Interviewer: A methionine on a short strand is the landmark of this site on carboxylesterase 2 from Gammaproteobacteria. The target sequence is: MSEALEYITVDTAENPTHAVIWLHGLGADCHDFEGLVPQLGLANKAVRFVFPNAPIRPVTVNGGMQMRAWYDILEMSLDRKVDMDNIHESTAQIEAIIESLQEQGIASERTVMAGFSQGGVIAYQVALFGQYPLAGVMALSTYLADSESVPLAAESINRHVPILIHHGSFDPVVAPTLAGRARARLDEQGFSTEYQVYDMPHSVCPEQVGDIARWLAQRIV

The starting minibinder, 64 residues long, is: RRLRISFFKFLFPGAEYVYDEDDDTLYIYNYDPWSKTYYIRAAYYDDDGDAYHLELLYRERVED

A model of the two together, with the target as the first chain:
Amino acid sequence: MSEALEYITVDTAENPTHAVIWLHGLGADCHDFEGLVPQLGLANKAVRFVFPNAPIRPVTVNGGMQMRAWYDILEMSLDRKVDMDNIHESTAQIEAIIESLQEQGIASERTVMAGFSQGGVIAYQVALFGQYPLAGVMALSTYLADSESVPLAAESINRHVPILIHHGSFDPVVAPTLAGRARARLDEQGFSTEYQVYDMPHSVCPEQVGDIARWLAQRIV
Amino acid sequence: RRLRISFFKFLFPGAEYVYDEDDDTLYIYNYDPWSKTYYIRAAYYDDDGDAYHLELLYRERVED
Repeated sequence: MSEALEYITVDTAENPTHAVIWLHGLGADCHDFEGLVPQLGLANKAVRFVFPNAPIRPVTVNGGMQMRAWYDILEMSLDRKVDMDNIHESTAQIEAIIESLQEQGIASERTVMAGFSQGGVIAYQVALFGQYPLAGVMALSTYLADSESVPLAAESINRHVPILIHHGSFDPVVAPTLAGRARARLDEQGFSTEYQVYDMPHSVCPEQVGDIARWLAQRIV
Repeated sequence: RRLRISFFKFLFPGAEYVYDEDDDTLYIYNYDPWSKTYYIRAAYYDDDGDAYHLELLYRERVED
């Protein structure tokens, strides 16, 4: 039984009708993206931003060091080997948050899954293999844990979900080719993707934040 | 049982590393000019958990 995640929330207005669950990257925490909310231009929308903390776990490629991680990274090969059991655990923990938001009156169809780096892998897993229809997926500087397992969109509960894919052109942490592969595989399976590359490494830049704001406004109707 | 900087170069390329022998802590200072954000992290041994930990101590977005 997976332990419930701690998280913080930021509401843009009272009685939120929509939610964004935003997952941080390896070694960060729930505050990493909290400060971006005022820049997203959503003051006239009623949105609950949810920023969960990943559990603290040992990370093999970092010498077993304990840090906030959604899953263990076993090898830093070109195909990057990751602990799929950890990914399934993290996915279930995020789905528990989606269930909690539904109990609070926010349907999963009005919830956007967002994630940066490791958090983006989990956002993909929730959307592609989870049990909840979503309003959108925002995959930032990230990759697919298992491209071959991606379902056909026509057979997915999220067949029509908009998928935003952003990446840095010279990202040394997550190679830009991994975002390109994710896009290609998702397109092949029939999902609707929007893809953009920025002149940056493993980061988030001001131009990108503006584009995120516009994309989120389209999801939050 | 020494912290190795190579464990962090994957995560924080270009960071400055300062080891403090008095508290046995490796401080990691990183400025990201794309997000305009400074980060200060500490890598240290946690006696309670009998393991090394990485903790984010400080984060600030800087406007120019």

How do the two meet?

Designer: Every structure and binding effect here is a computed estimate that experiments would have to confirm. That methionine, target Met65, touches Phe8 on the binder's helix and Tyr52 and Leu54 on its fourth strand, which pairs with the backbone of target Gln66.

Interviewer: Do the binder replacements Ser35→Thr and Tyr39→Phe together strengthen binding?

Designer: No, predicted binding gets weaker than for the template, meaning the best design so far. Loop residue Ser35 grazes target Ser203 and Val204, and Tyr39, on the third strand, grazes target Asp32. The mutant cannot be placed reliably, and neither replacement can be blamed alone.

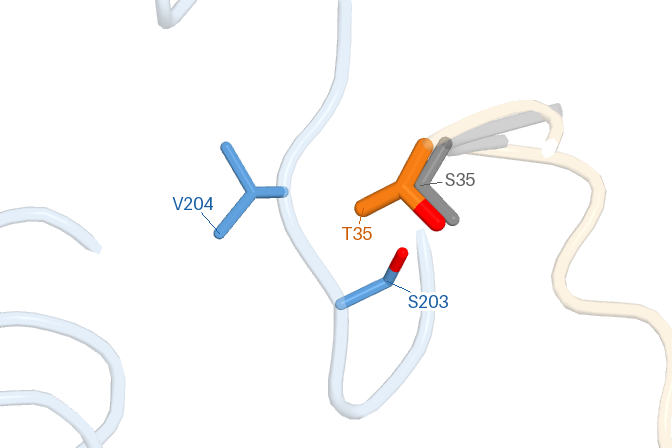
Ser35→Thr overlaid on the earlier pose, with the old side chain gray, the new one orange, and target Ser203 and Val204 blue. Here and below, any dashes link polar atoms that lie close in one sampled model; some don't hold up in repeat predictions, and the text doesn't count them.

Interviewer: Does Leu3→Met strengthen the binder's hold?

Designer: No, modelled binding stays roughly where it was. This loop leucine only brushes target Met65, and methionine finds no lasting partner. Elsewhere, binder Leu11 and Arg59 gain packing, while Arg59 loses its salt bridge to target Asp32.

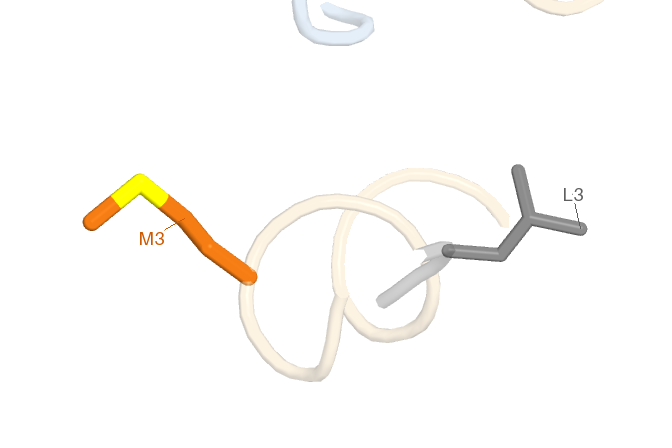
Leu3→Met, with the old binder overlaid on the new pose and no target residue near enough to draw.

Interviewer: Is it fair to say the Leu11→Lys mutant outperforms the template?

Designer: No, it is predicted to underperform by a wide margin. Leu11, on the helix, rests against target Leu26, and with lysine there is no dependable pose. A positive charge probably suits this part of the target poorly.

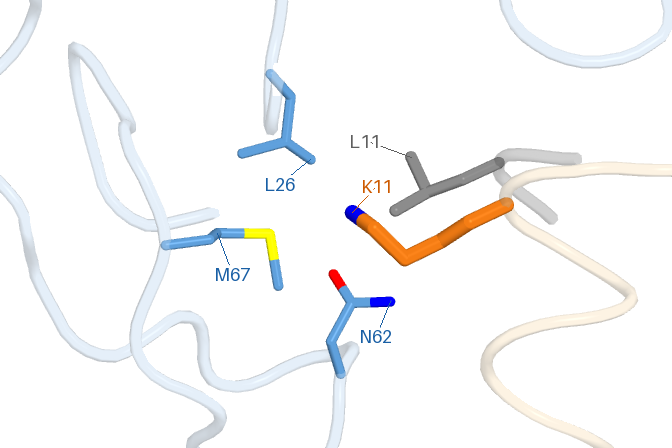
Leu11→Lys overlaid on the earlier pose, with target Leu26, Asn62 and Met67.

Interviewer: Does Phe10→His compromise recognition of the target?

Designer: No, predicted recognition is essentially unaffected. This helix position gives up packing against target Met76 and Val173 for a hydrogen bond to target Asn62. The polar contact may offset the lost hydrophobic ones.

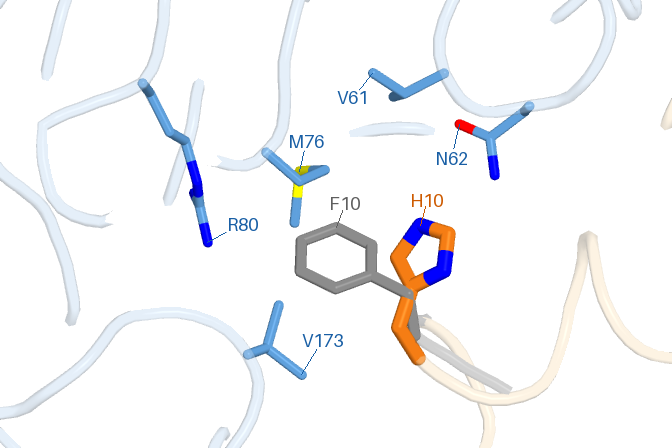
Phe10→His among target Asn62, Met76, Arg80 and Val173.

Interviewer: Does Leu56→Glu strengthen binding?

Designer: No, computed binding gets weaker. Leu56, on the fourth strand, lies just within reach of target Asp29. Glutamate would put like charges side by side, a plausible cause, although the mutant's placement is uncertain.

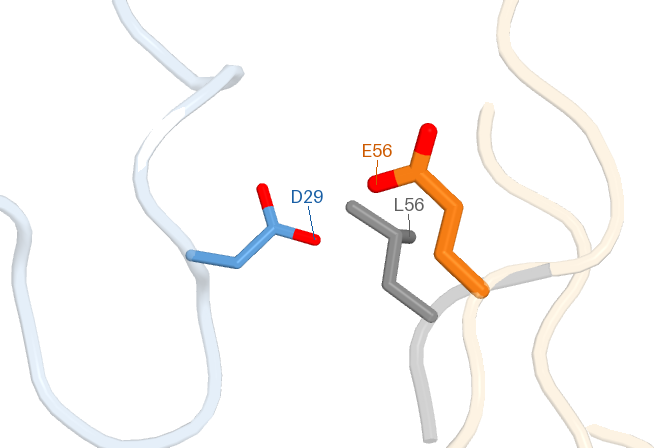
Leu56→Glu overlaid on the earlier pose, beside target Asp29.

Interviewer: Does Trp34→Gly tighten the binder's grip?

Designer: No, the grip is expected to weaken. This loop tryptophan lies against target Phe170, Met200 and Pro201 and hydrogen-bonds to the backbone of Asp199. Glycine has no side chain to cover that patch, and no trustworthy pose emerges.

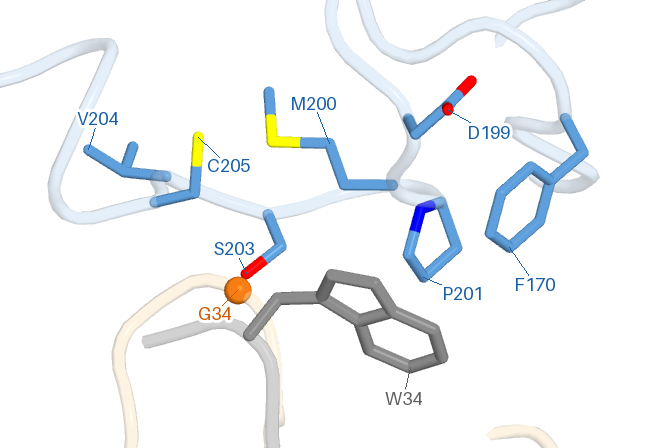
Trp34→Gly overlaid on the earlier pose, with target Phe170, Asp199, Met200 and Pro201.

Interviewer: Does the Arg61→Glu mutant outperform the template?

Designer: No, it underperforms in the prediction. Arg61, on the fourth strand, leans on target Leu36, whereas the mutant's position is unresolved. Glutamate may be unwelcome beside a target helix that carries the acids Asp32 and Glu34.

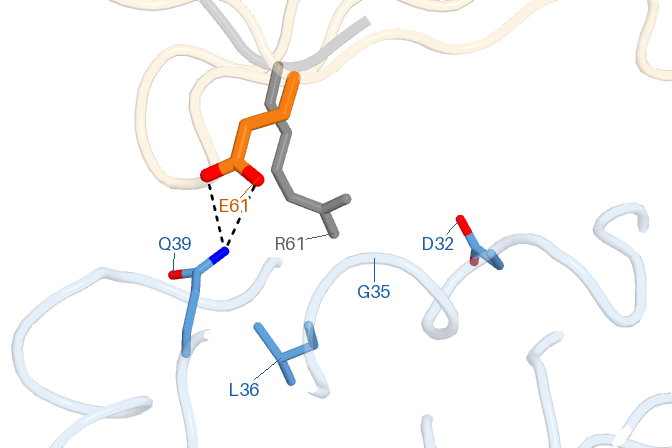
Arg61→Glu near target Asp32, Gly35, Leu36 and Gln39.

Interviewer: Does Trp34→Gln compromise recognition?

Designer: Yes, predicted recognition is severely compromised, and the pose is uncertain. Glutamine can hydrogen-bond, but like glycine it lacks the broad ring that covers target Phe170, Met200 and Pro201. That suggests the ring matters in this template, though the contacts don't explain why glutamine fares worse than glycine.

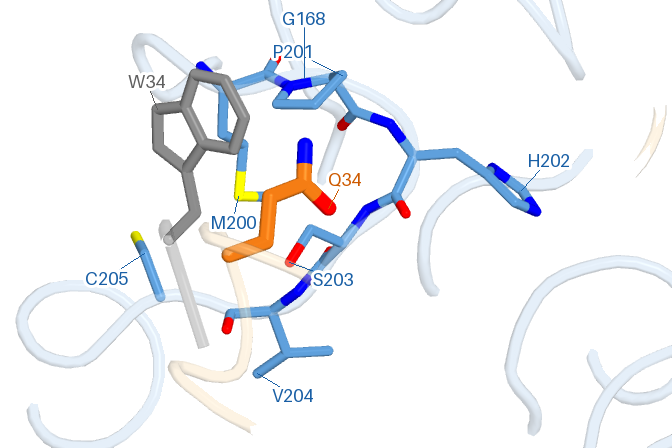
Trp34→Gln overlaid on the earlier pose, with target Met200, Pro201, His202 and Ser203.

Interviewer: Does Tyr52→Trp strengthen binding to the target?

Designer: Yes, it strengthens predicted binding, and Trp52 joins the template. Both residues sit against target Met65 and pair backbone to backbone with Gln66. The partners are unchanged, so I can only infer that the larger ring covers the methionine better.

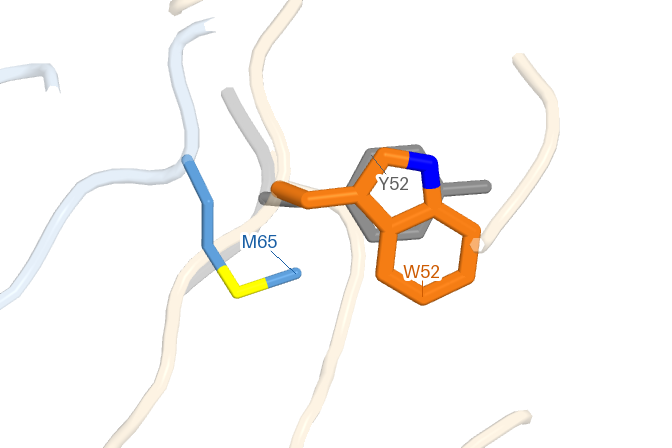
Tyr52→Trp beside target Met65.

Interviewer: Does Asp32→Lys, on the binder's second strand, strengthen its hold?

Designer: Yes, the modelled hold is stronger, and Lys32 is carried forward. A hydrogen bond to target Ser203 gives way to a salt bridge with the target's own Asp32, and the binder shifts. Its Trp34 leaves target Phe170, Met200 and Pro201, while its Leu11 settles against target Leu26 and Met67, and its Phe12 against target Gly27. Opposite charges probably favor this arrangement.

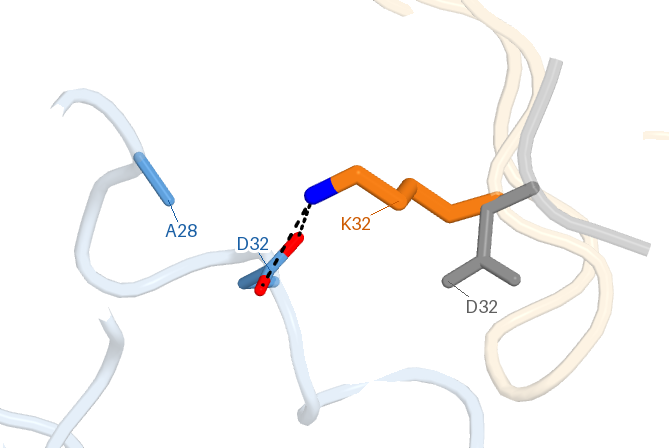
Binder Asp32→Lys, with the old binder overlaid on the new pose, near target Ala28 and Asp32.

Interviewer: Would you say the Phe10→Trp mutant outperforms this template?

Designer: No, predicted performance is on par, so Phe10 stays. Phenylalanine here touches target Pro172 and Val173, while tryptophan touches Met76 and Val173. Binder Tyr39 and Arg61 gain contacts, but Leu11 loses target Met67. Position 10 seems to accept rings of different sizes.

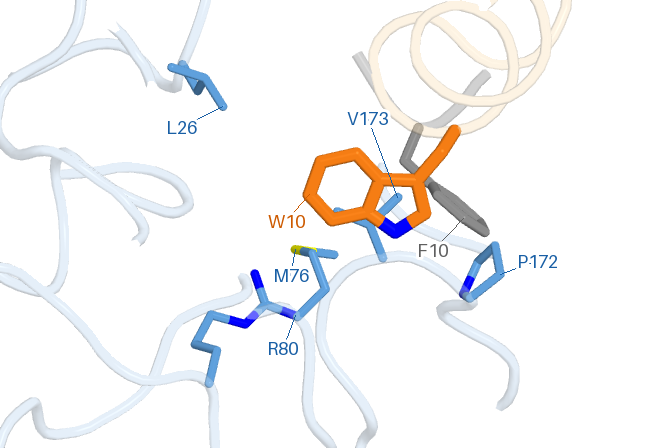
Phe10→Trp among target Leu26, Met76, Pro172 and Val173.

Interviewer: Do Gly49→Ile and Leu56→Val together compromise recognition?

Designer: No, computed recognition improves, and both enter the template. Loop residue Gly49 has no stable partner, whereas isoleucine reaches target Gln66. Valine, like leucine, merely skims target Asp29. Binder Lys32 and Ser35 gain packing, and Tyr39 trades a hydrogen bond to the target's His31 backbone for one to Asp29. The added surface at 49 may help, but neither replacement is tested alone.

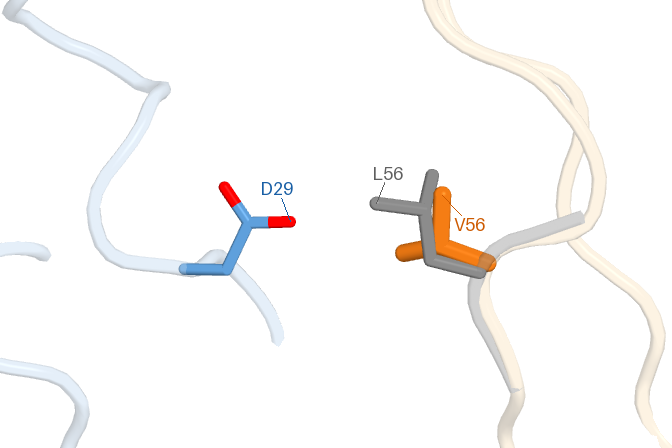
Leu56→Val beside target Asp29.

Interviewer: Does Leu54→Tyr strengthen binding?

Designer: No, binding is predicted to weaken. Tyrosine keeps the contacts with target Met65, Gln66 and Met67 and adds Gly27, and binder Arg4 and Phe7 gain packing too. However, binder Leu11 loses target Met67, so the bulkier ring may disturb the fit around the methionines.

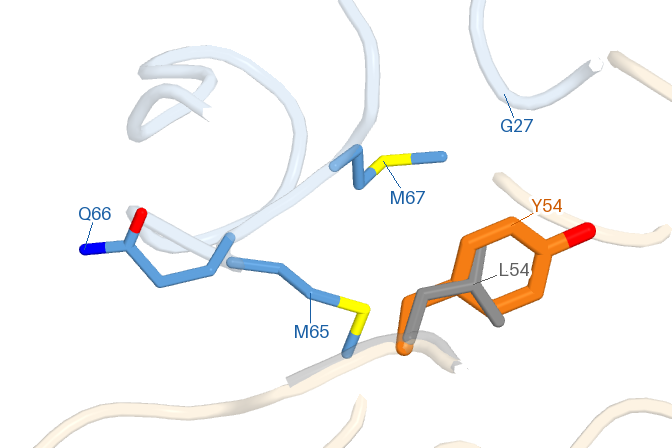
Leu54→Tyr with target Gly27, Met65, Gln66 and Met67.

Interviewer: Does Arg59→Lys help the binder hold on?

Designer: No, the computed hold gets weaker. Arg59, on the fourth strand, both rests against target His31 and hydrogen-bonds to it. Lysine keeps the charge and the packing but loses the bond, which suggests that arginine's reach and branched tip matter.

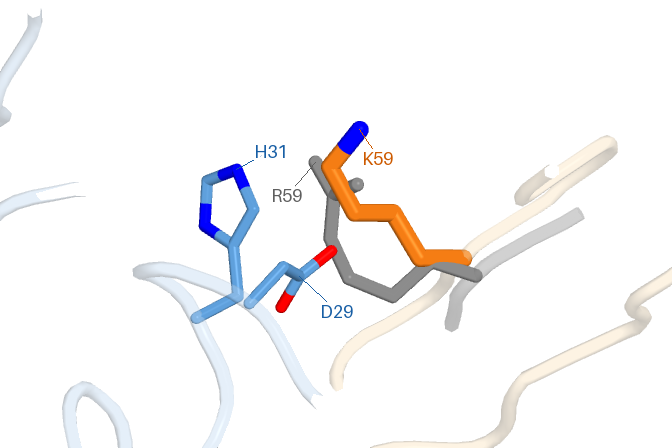
Arg59→Lys near target Asp29 and His31.

Interviewer: Does the mutant with Phe12→Ser and Leu54→Thr outperform the template?

Designer: No, it is expected to underperform. At loop position 12, serine loses phenylalanine's contact with target Gly27. Threonine keeps target Met65 and adds a hydrogen bond to the Gln66 backbone, but both it and binder Leu11 lose target Met67. Lost packing may outweigh the polar gains, including a salt bridge from binder Arg41 to target Asp29, though the two replacements' effects cannot be separated.

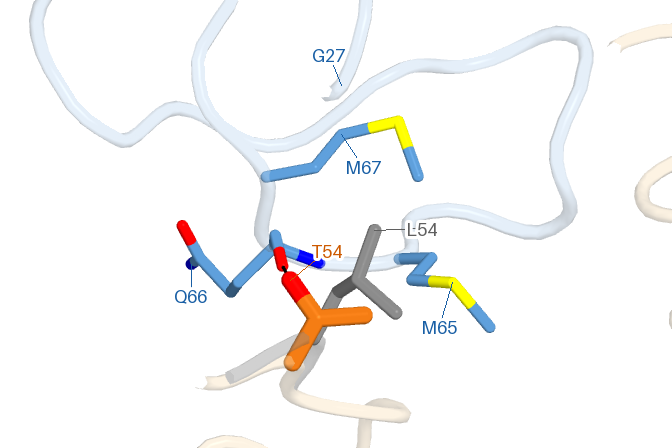
Leu54→Thr with target Gly27, Met65, Gln66 and Met67.

Interviewer: Do Lys36→Glu and Ala43→Leu, both on the third strand, compromise recognition?

Designer: Yes, modelled recognition suffers greatly. Position 36 only brushes target Gln39 either way, and Leu43 makes fuller contact with target Met65 than alanine does. The contacts don't explain the drop. Charge reversal near an acidic surface and crowding at the methionine are both possible.

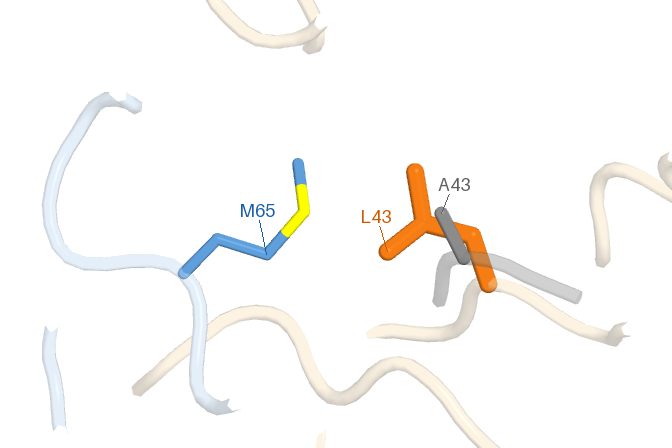
Ala43→Leu beside target Met65.

Interviewer: Does Tyr39→Gln strengthen binding?

Designer: No, predicted binding gets much weaker. Tyrosine lies against target Asp29 and hydrogen-bonds both to it and to the backbone of target Asp32. Glutamine hardly reaches that Asp32, and binder Lys32 and Ser35 also lose contacts with it. New contacts form elsewhere, but the ring and its hydroxyl appear to organize this patch.

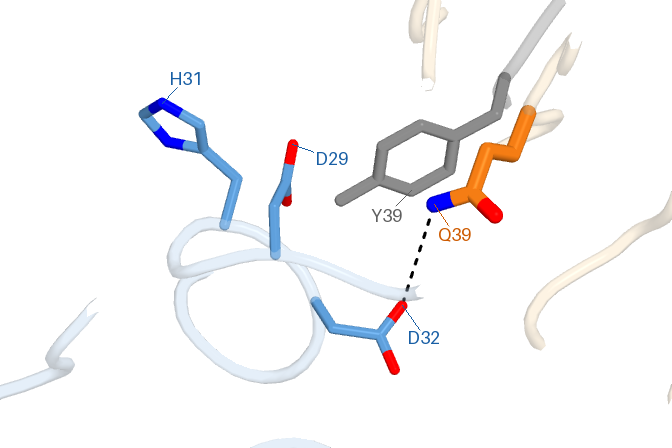
Tyr39→Gln with target Asp29, His31 and Asp32.

Interviewer: Does Leu11→Glu strengthen the binder's hold?

Designer: No, modelled binding stays about where it was, so Leu11 remains. Glutamate keeps target Leu26 and loses Met67, but adds packing with Val173, a salt bridge with Arg80 and a hydrogen bond to Ser117. That arginine may explain why an acid is tolerated where lysine fares badly, although the two are compared with different templates.

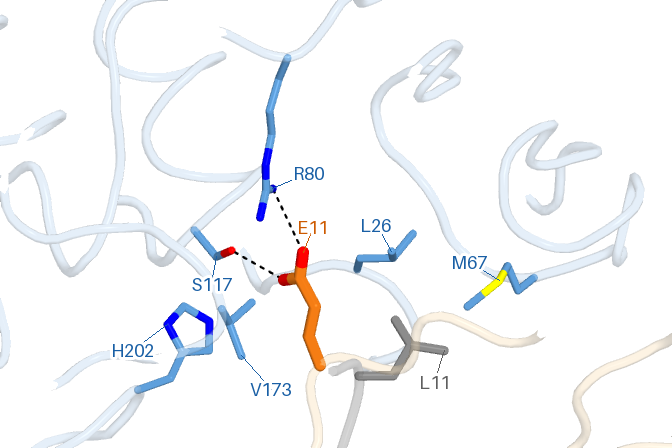
Leu11→Glu among target Leu26, Met67, Arg80, Ser117 and Val173.

Interviewer: Which design comes out best overall?

Designer: The one carrying Asp32→Lys, Gly49→Ile, Tyr52→Trp and Leu56→Val. It is predicted to bind far better than the start, with a confidently modelled interface. Its sequence is: RRLRISFFKFLFPGAEYVYDEDDDTLYIYNYKPWSKTYYIRAAYYDDDIDAWHLEVLYRERVED

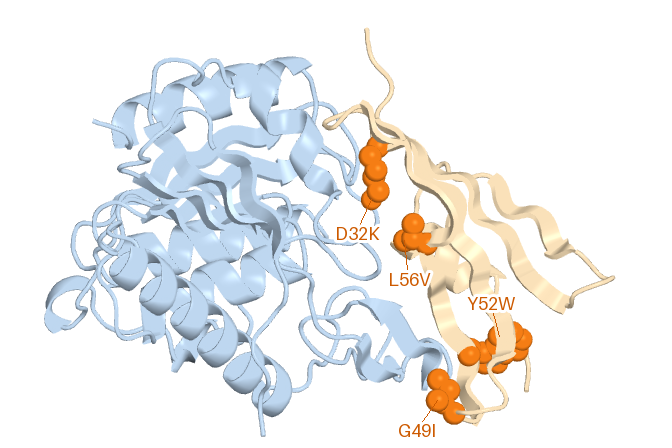
The final complex, with the target pale blue, the binder pale orange, and side chains that differ from the start as orange spheres.

Interviewer: What does this target want from a binder?

Designer: Along target Met65, Gln66 and Met67, the predictions favor a paired binder strand with fitted hydrophobic side chains: tryptophan at 52 and leucine at 54, with Ile49 and Val56 supported only as a pair. Binder Phe7, Phe8, Leu11 and Phe12 extend that packing. Position 10 accepts several rings, and 11 tolerates glutamate.

Around target Asp29, His31, Asp32 and Glu34, they favor positive charge and well-placed hydrogen bonds, from binder Lys32, Tyr39, Arg59 and Arg61. They also favor keeping binder Trp34, which ends up against target Phe33, Ser203 and Val204, although its replacements are assessed only before the pose shifts.

They disfavor glutamate at binder positions 56 and 61, lysine at 11 or 59, tyrosine at 54, losing the ring at 34 or 39, and combining Glu36 with Leu43. Extra contacts alone don't ensure better predicted binding; shape and charge have to suit the patch.